# A nanobody against a Moraxellaceae type IV pilin

A valine sits in a loop of this Moraxellaceae type IV pilin, just ahead of a pair of glycines, offering a nanobody a small hydrophobic knob beside accessible backbone. All the structures and binding effects that follow are model predictions, and experiments might show something different.

Target pilin: MIVVAILGVLAAIAYPSYQRYVIKTKRADMMVEMQQISSKIEANKTTYRRYDRIPLNTIFTNTVSGTGTTFPNSGTPIYNITITPSSGTTLGGEQWTLTAKPIVGGKMASDGDLTLNHRGVKCRTTITPCTGNNWN

Starting nanobody: QVQLQESGGGLVQAGGSLRLSCAASGTSSRVINWGWYRQAPGKERELVAGIVEGRNINYADSVKSRFTISRDNAKNTVYLQMNSLKPEDTAVYYCAAMFEDDVFEDYWGQGTQVTVSS

Structure prediction before any mutation:
Amino acid sequence: MIVVAILGVLAAIAYPSYQRYVIKTKRADMMVEMQQISSKIEANKTTYRRYDRIPLNTIFTNTVSGTGTTFPNSGTPIYNITITPSSGTTLGGEQWTLTAKPIVGGKMASDGDLTLNHRGVKCRTTITPCTGNNWN
Amino acid sequence: QVQLQESGGGLVQAGGSLRLSCAASGTSSRVINWGWYRQAPGKERELVAGIVEGRNINYADSVKSRFTISRDNAKNTVYLQMNSLKPEDTAVYYCAAMFEDDVFEDYWGQGTQVTVSS
Repeated sequence: MIVVAILGVLAAIAYPSYQRYVIKTKRADMMVEMQQISSKIEANKTTYRRYDRIPLNTIFTNTVSGTGTTFPNSGTPIYNITITPSSGTTLGGEQWTLTAKPIVGGKMASDGDLTLNHRGVKCRTTITPCTGNNWN
Repeated sequence: QVQLQESGGGLVQAGGSLRLSCAASGTSSRVINWGWYRQAPGKERELVAGIVEGRNINYADSVKSRFTISRDNAKNTVYLQMNSLKPEDTAVYYCAAMFEDDVFEDYWGQGTQVTVSS
């Protein structure tokens, strides 16, 4: 009985920490993808010479639908990624903002949206006010 | 115009049950993700239960085994069966939907109050 009680207490302490760790890990994965997309935009600016000429399918890893895509590109999606402004199938201009929105009903649903803009300003919508210094 | 309408909220004693419903109207598009969220006063909105891609079900740990999410695709409706209610379940409950033809826009209901008295 004592051993079962001790294991129960340890599990009660460890489980919330594990859940926080899983959430942070998935958020960090999304953050890495968002930064990679930003780098692809700048690389493609060299090729296409205008931001409004950069095809969205050159900056997103997964299949593009409308103005966005999903992440991860395999398995059950956990975020929808969009970019504004957009024009048809291209980026709409230099002053862009990427938004990663947790999918409805998914594991990240309470974690808030992540944004990254063309100046490198980072926000997570559960952090109020947004200071632009990290996504946490 | 797409609308989500919640129903089934109200006042209930601790240990009781409620069944929430949310119907989507104003579109012919299929709902692929459903979510029940709640917001208690002074707290952040949190996911209670969700259906992802029509079949993957997620529950908040605090409601696991007590709440059951289900849906009726013919009626474009999602349900939340809430059993063994506790005072800490008191909140405004919102339904949310993501539609197949626009996965980048989330639609939200107006919310329904659930109050659990001790």

Numbering runs sequentially along each chain, without an antibody scheme. The valine is pilin V104, and nanobody N33, M98 and D106 pack against it. Nanobody Y37 and N58 hydrogen-bond to the backbone of pilin G105, while CDR3 reaches a strand around pilin N80. Every replacement is in the nanobody, and each variant is compared with its parent, the best design so far.

## CDR3 and the residues facing the valine loop

The first variant combines F104→K and D106→Y in CDR3. F104 lies across pilin S65, G68, T69, N80 and T82, and D106 rests on pilin V104. Computed binding holds about level. The lysine only grazes pilin T67 and T82, but the tyrosine packs on N80, K101, P102 and V104 and hydrogen-bonds to the target's backbone. A gain at one position may offset a loss at the other.

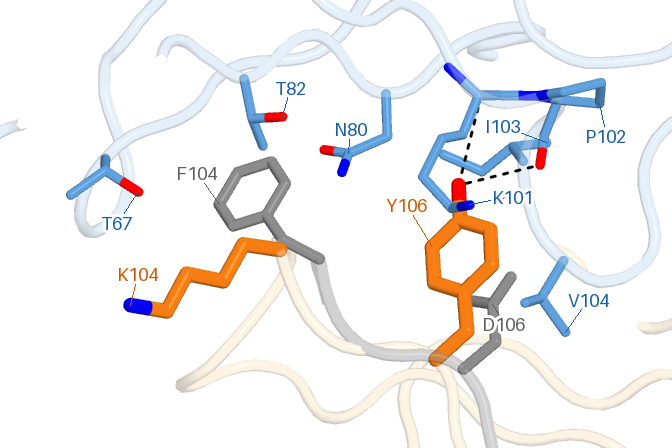
F104→K and D106→Y near pilin N80, T82, K101 and V104, with old side chains gray, new ones orange and target residues blue. Dashes in these pictures mark polar contacts in a single prediction; the text counts only contacts that most of the models share.

Next come W34→M in CDR1 and A96→W and A97→Y in CDR3. All the old residues brush pilin V104, and W34 also brushes G105. Computed binding falls sharply, and the model cannot place the nanobody reliably. Aromatic rings may not fit where the alanines sit, or losing the tryptophan may disturb the nanobody's core.

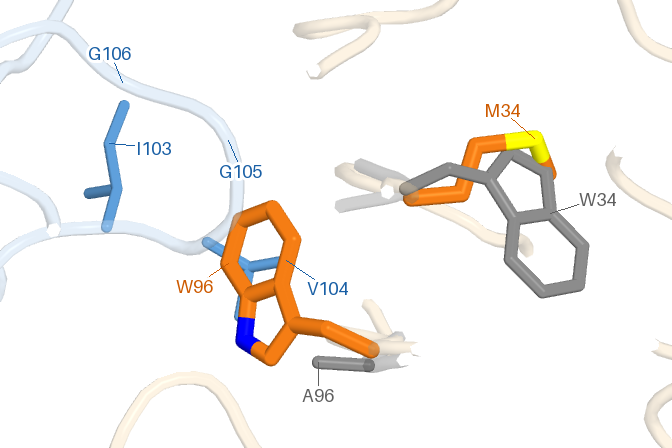
A96→W and W34→M, laid onto the parent's pose beside pilin I103 to G106.

F104→R and D106→E again replace the ring on the strand and the aspartate on pilin V104. There is little change in computed binding. The arginine hydrogen-bonds to pilin T67 and packs on T82, while the glutamate forms a salt bridge with pilin K101. These polar contacts plausibly make up for the lost aromatic packing.

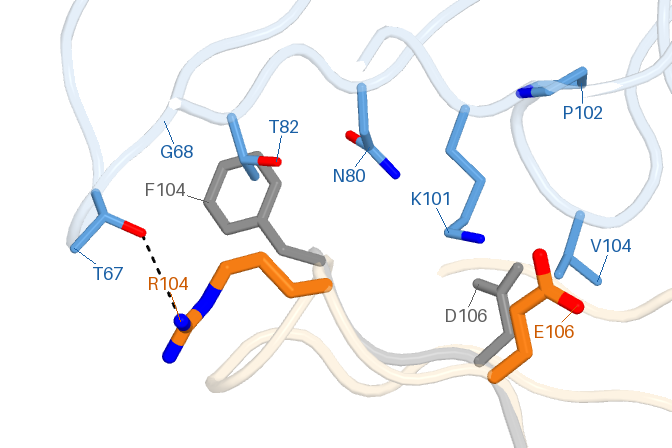
F104→R and D106→E with pilin T67, T82, K101 and V104.

At the same positions, facing the strand and the valine, the next variant carries F104→Y and D106→I. This time computed binding drops steeply, with no dependable pose. The added hydroxyl may crowd the strand, or isoleucine may suit the neighborhood of pilin K101 poorly, but no contacts are available to settle it.

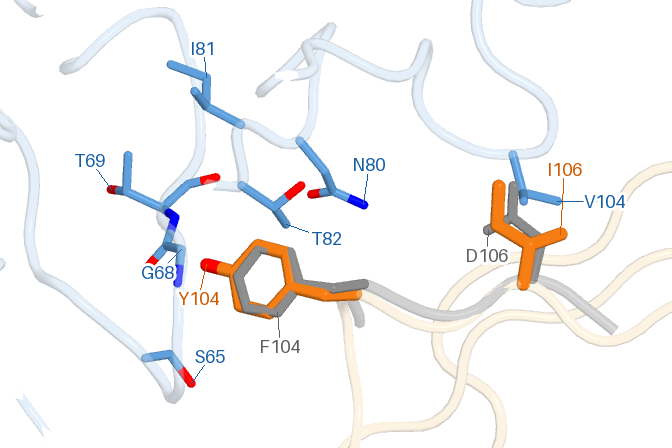
F104→Y and D106→I near pilin G68, T69, N80 and V104.

G50→K puts a long, charged side chain on a CDR2 glycine that lightly touches pilin G105. Computed binding goes far down, and no convincing complex emerges. The likely reason is space: glycine lets the target's loop come close, and lysine would obstruct it.

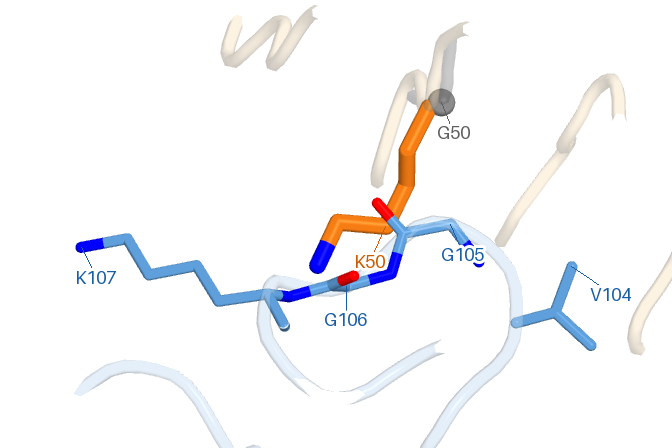
G50→K, laid onto the parent's pose beside pilin V104 to K107.

V103→G removes the side chain from a CDR3 residue whose backbone hydrogen-bonds to pilin N80. The effect on computed binding is negligible. The glycine makes no lasting contact, which suggests that the valine contributes little in this parent.

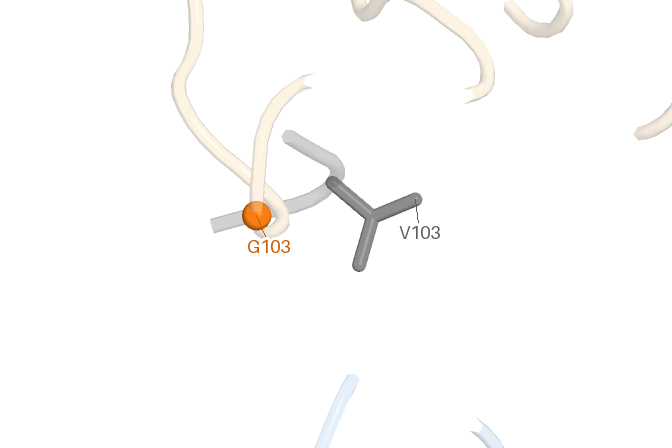
V103→G, with the old nanobody laid onto the new pose and no target residue near enough to draw.

G50→R, F104→V and D106→R together alter the positions facing pilin G105, the strand and pilin V104. The result is a large fall in computed binding and an unresolved pose. Arginine at 50 could obstruct the loop as lysine seems to, though a positive charge near pilin K101 and the smaller residue at 104 are also suspects.

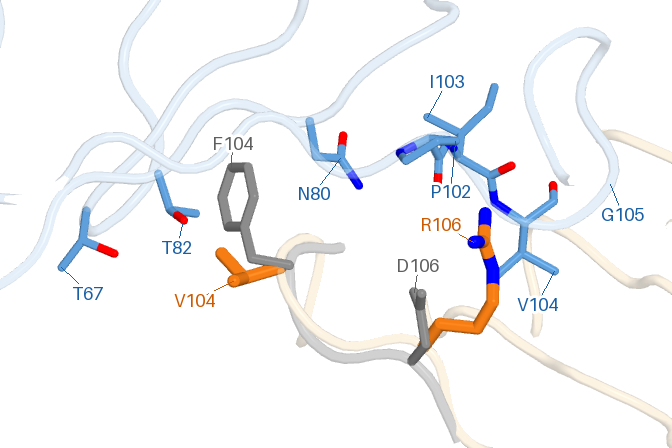
F104→V and D106→R, laid onto the parent's pose near pilin N80, T82 and V104.

In CDR1, W34→T and G35→T replace neighbors that both skim pilin V104 and G105. Down goes computed binding, by a wide margin, and the placement is uncertain. A branched side chain at 35 may crowd the loop, although this variant also lacks the tryptophan.

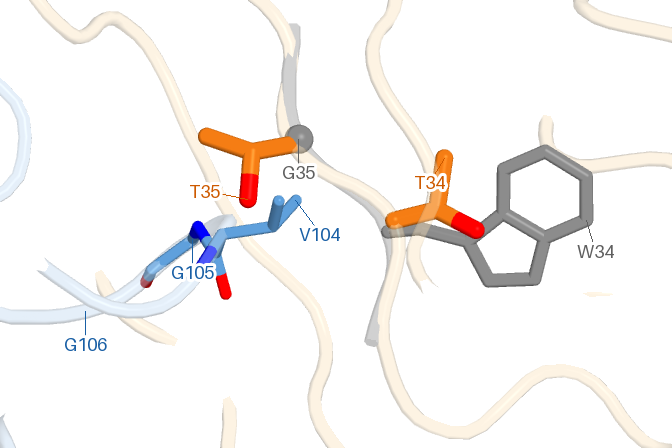
W34→T and G35→T, laid onto the parent's pose beside pilin V104, G105 and G106.

## The rim of the valine loop

I32→K changes a CDR1 residue with no regular target contact, and V103→I changes the one whose backbone bonds to pilin N80. Computed binding goes up, and this variant becomes the parent. The lysine stays off the target and the isoleucine keeps the same backbone bond, so the contacts neither explain the gain nor assign it to one replacement.

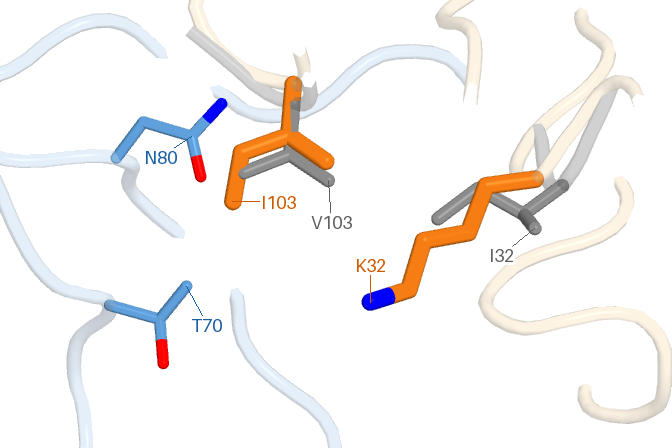
I32→K and V103→I, with pilin T70 and N80.

N33→R lengthens the CDR1 residue that packs on pilin V104 and hydrogen-bonds to its backbone. This lowers computed binding. The arginine packs on pilin I103 and V104 and bonds to N80, but the bond to the valine's backbone is gone. The compact asparagine probably fits this close approach better.

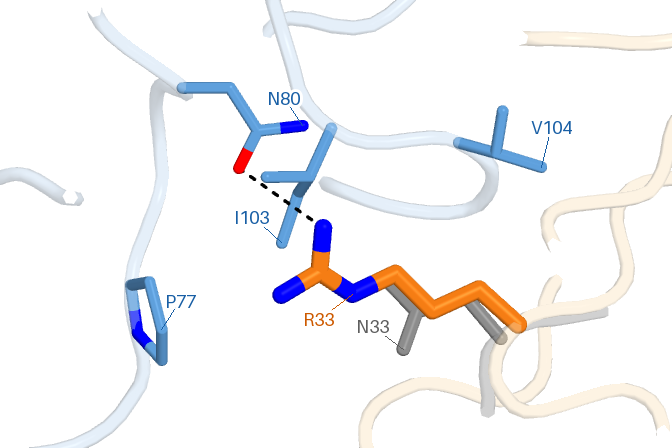
N33→R among pilin P77, N80, I103 and V104.

D106→E, now by itself, extends the acid resting on pilin V104. Computed binding is essentially unchanged. The glutamate packs on pilin K101 as well as V104, and either length of acid appears acceptable at this edge.

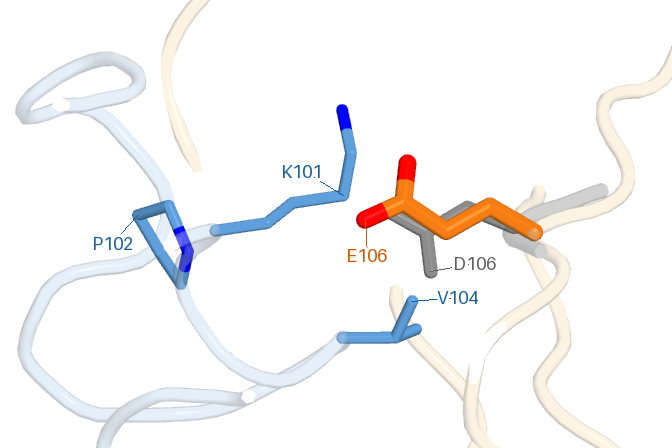
D106→E beside pilin K101, P102 and V104.

## The threonine loop and the strand

N56→E replaces a CDR2 asparagine that hydrogen-bonds to pilin T76, in a neighboring loop. Computed binding rises, and the glutamate is carried forward. It touches pilin T76 and K107 only lightly. Attraction to the lysine's positive charge is a reasonable guess, although no salt bridge appears.

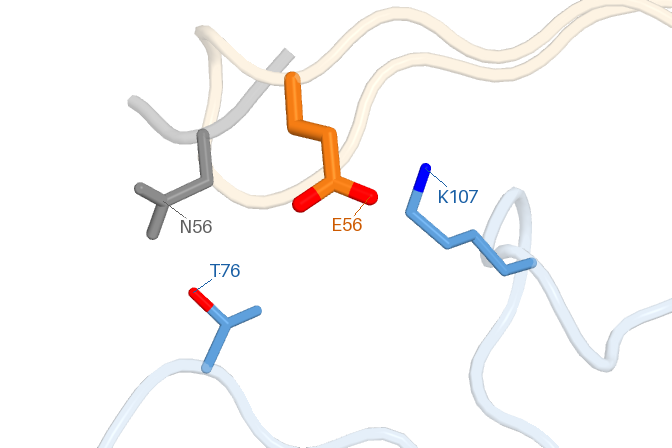
N56→E with pilin T76 and K107.

M98→E, F99→L and I103→Q arrive together in CDR3. M98 packs on pilin V104, F99 has no consistent contact, and nanobody I103 bonds through its backbone to pilin N80. With these, computed binding climbs, giving a new parent. E98 still packs on the valine and now hydrogen-bonds to its backbone and to pilin N80. Q103 adds a side-chain bond to N80, and L99 stays off the target. Nanobody N33 loses its backbone bond, while V52 and E53 settle on pilin T76 and P77. The polar network around N80 probably helps, but this variant cannot divide the credit.

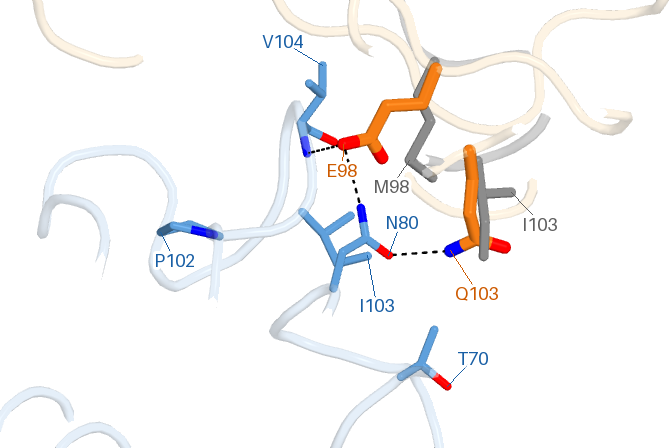
M98→E and I103→Q around pilin N80, I103 and V104.

The next variant has E98→L, F104→W and D106→Q. In the parent, E98 links pilin N80 with V104, F104 covers the strand, and D106 now forms a salt bridge with pilin K101. Computed binding declines markedly. The tryptophan spreads as far as pilin T70 and the glutamine bonds to the backbone of P102, but leucine can only pack, and the salt bridge disappears. CDR2 also loses packing on pilin T76. Added surface apparently fails to repay these losses, though no single replacement can be blamed.

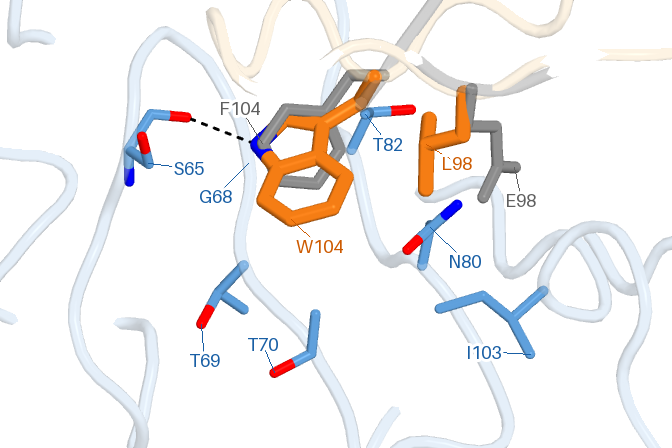
E98→L and F104→W near pilin S65, T70, N80 and I103.

V52→I enlarges a CDR2 residue packed on pilin T76, I103 and G105, while Q103→I replaces the glutamine bonded to N80. Here computed binding goes down. I52 trades pilin T76 for G106, and the new isoleucine at 103 packs along the strand without hydrogen-bonding to N80. Losing those bonds is a plausible cost, but the change at 52 may contribute.

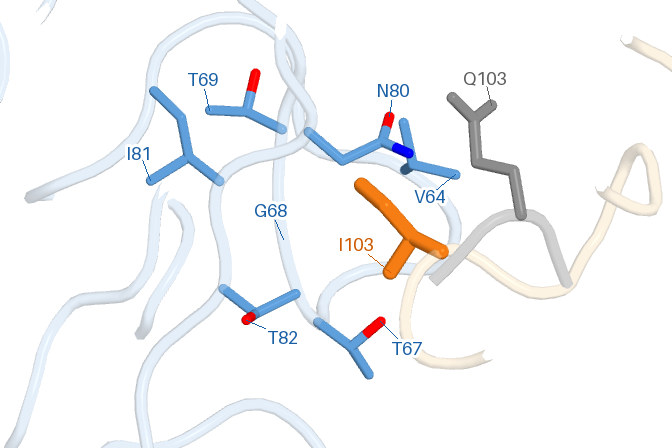
Q103→I against pilin G68, T69, N80 and T82.

E56→G strips away a side chain that, in this parent, packs on pilin T76 and hydrogen-bonds to it. The loss in computed binding is large. Glycine has no stable contact, and although nanobody R55 takes up T76, V52 and E53 lose their packing on that loop. The glutamate seems to help seat this whole side of CDR2, and glycine's flexibility may loosen it further.

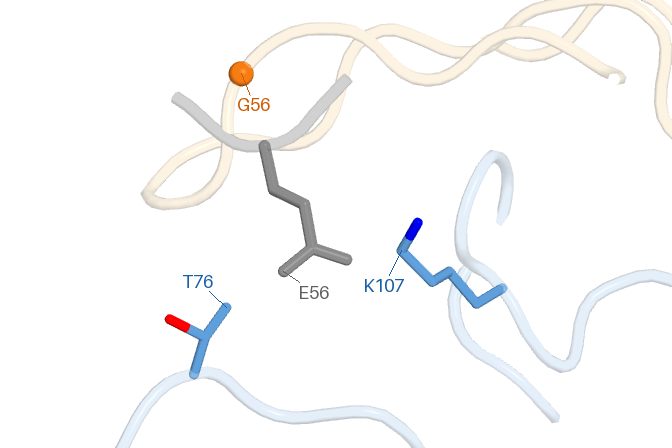
E56→G beside pilin T76 and K107.

Q103→M exchanges the amide bonded to pilin N80 for a nonpolar chain of similar length. Computed binding decreases. Methionine packs on pilin G68, T69 and N80 and makes a backbone bond to K101, but the N80 bonds vanish and nanobody F104 slips off S65 and G68. As a lone replacement, it supports the idea that glutamine's polar tip matters in this parent.

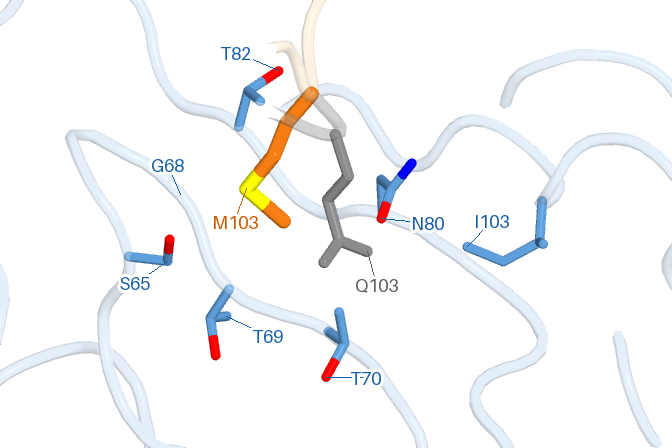
Q103→M near pilin S65, G68, T69 and N80.

## What the pilin surface asks for

The best design is the variant that introduced E98, L99 and Q103, and it also retains K32 and E56. Its computed binding is far above that of the starting nanobody, with moderate confidence in the modelled interface.

Final nanobody: QVQLQESGGGLVQAGGSLRLSCAASGTSSRVKNWGWYRQAPGKERELVAGIVEGREINYADSVKSRFTISRDNAKNTVYLQMNSLKPEDTAVYYCAAELEDDQFEDYWGQGTQVTVSS

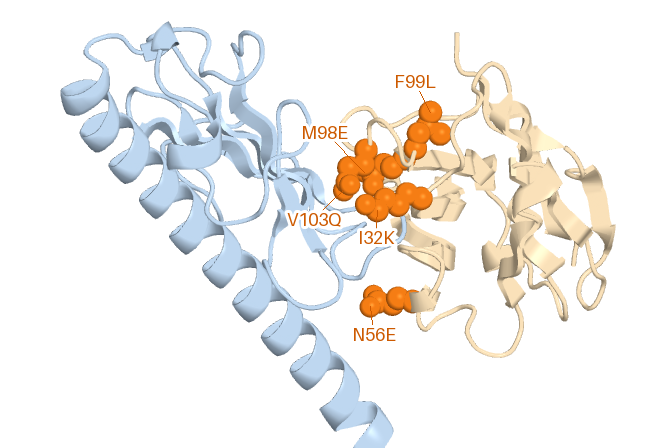
The final complex, with the pilin pale blue, the nanobody pale orange and side chains that differ from the start as orange spheres.

The predictions favor a close fit around pilin V104 and G105. Nanobody N33, A96 and E98 pack on the valine, L47 and V52 pack on the glycine, and Y37 and N58 bond to the glycine's backbone. Around this center they favor polar partners: glutamate at 56 for pilin T76, and glutamine at 103, accompanied by glutamate at 98, for pilin N80. Phenylalanine at 104 covers the strand and an acid at 106 suits pilin K101, though both positions tolerate some paired replacements.

The predictions disfavor a long basic side chain at nanobody position 33 or 50, glycine at 56, and nonpolar substitutes for Q103. They also argue, from combined replacements only, for keeping W34 and leaving positions 35, 96 and 97 small.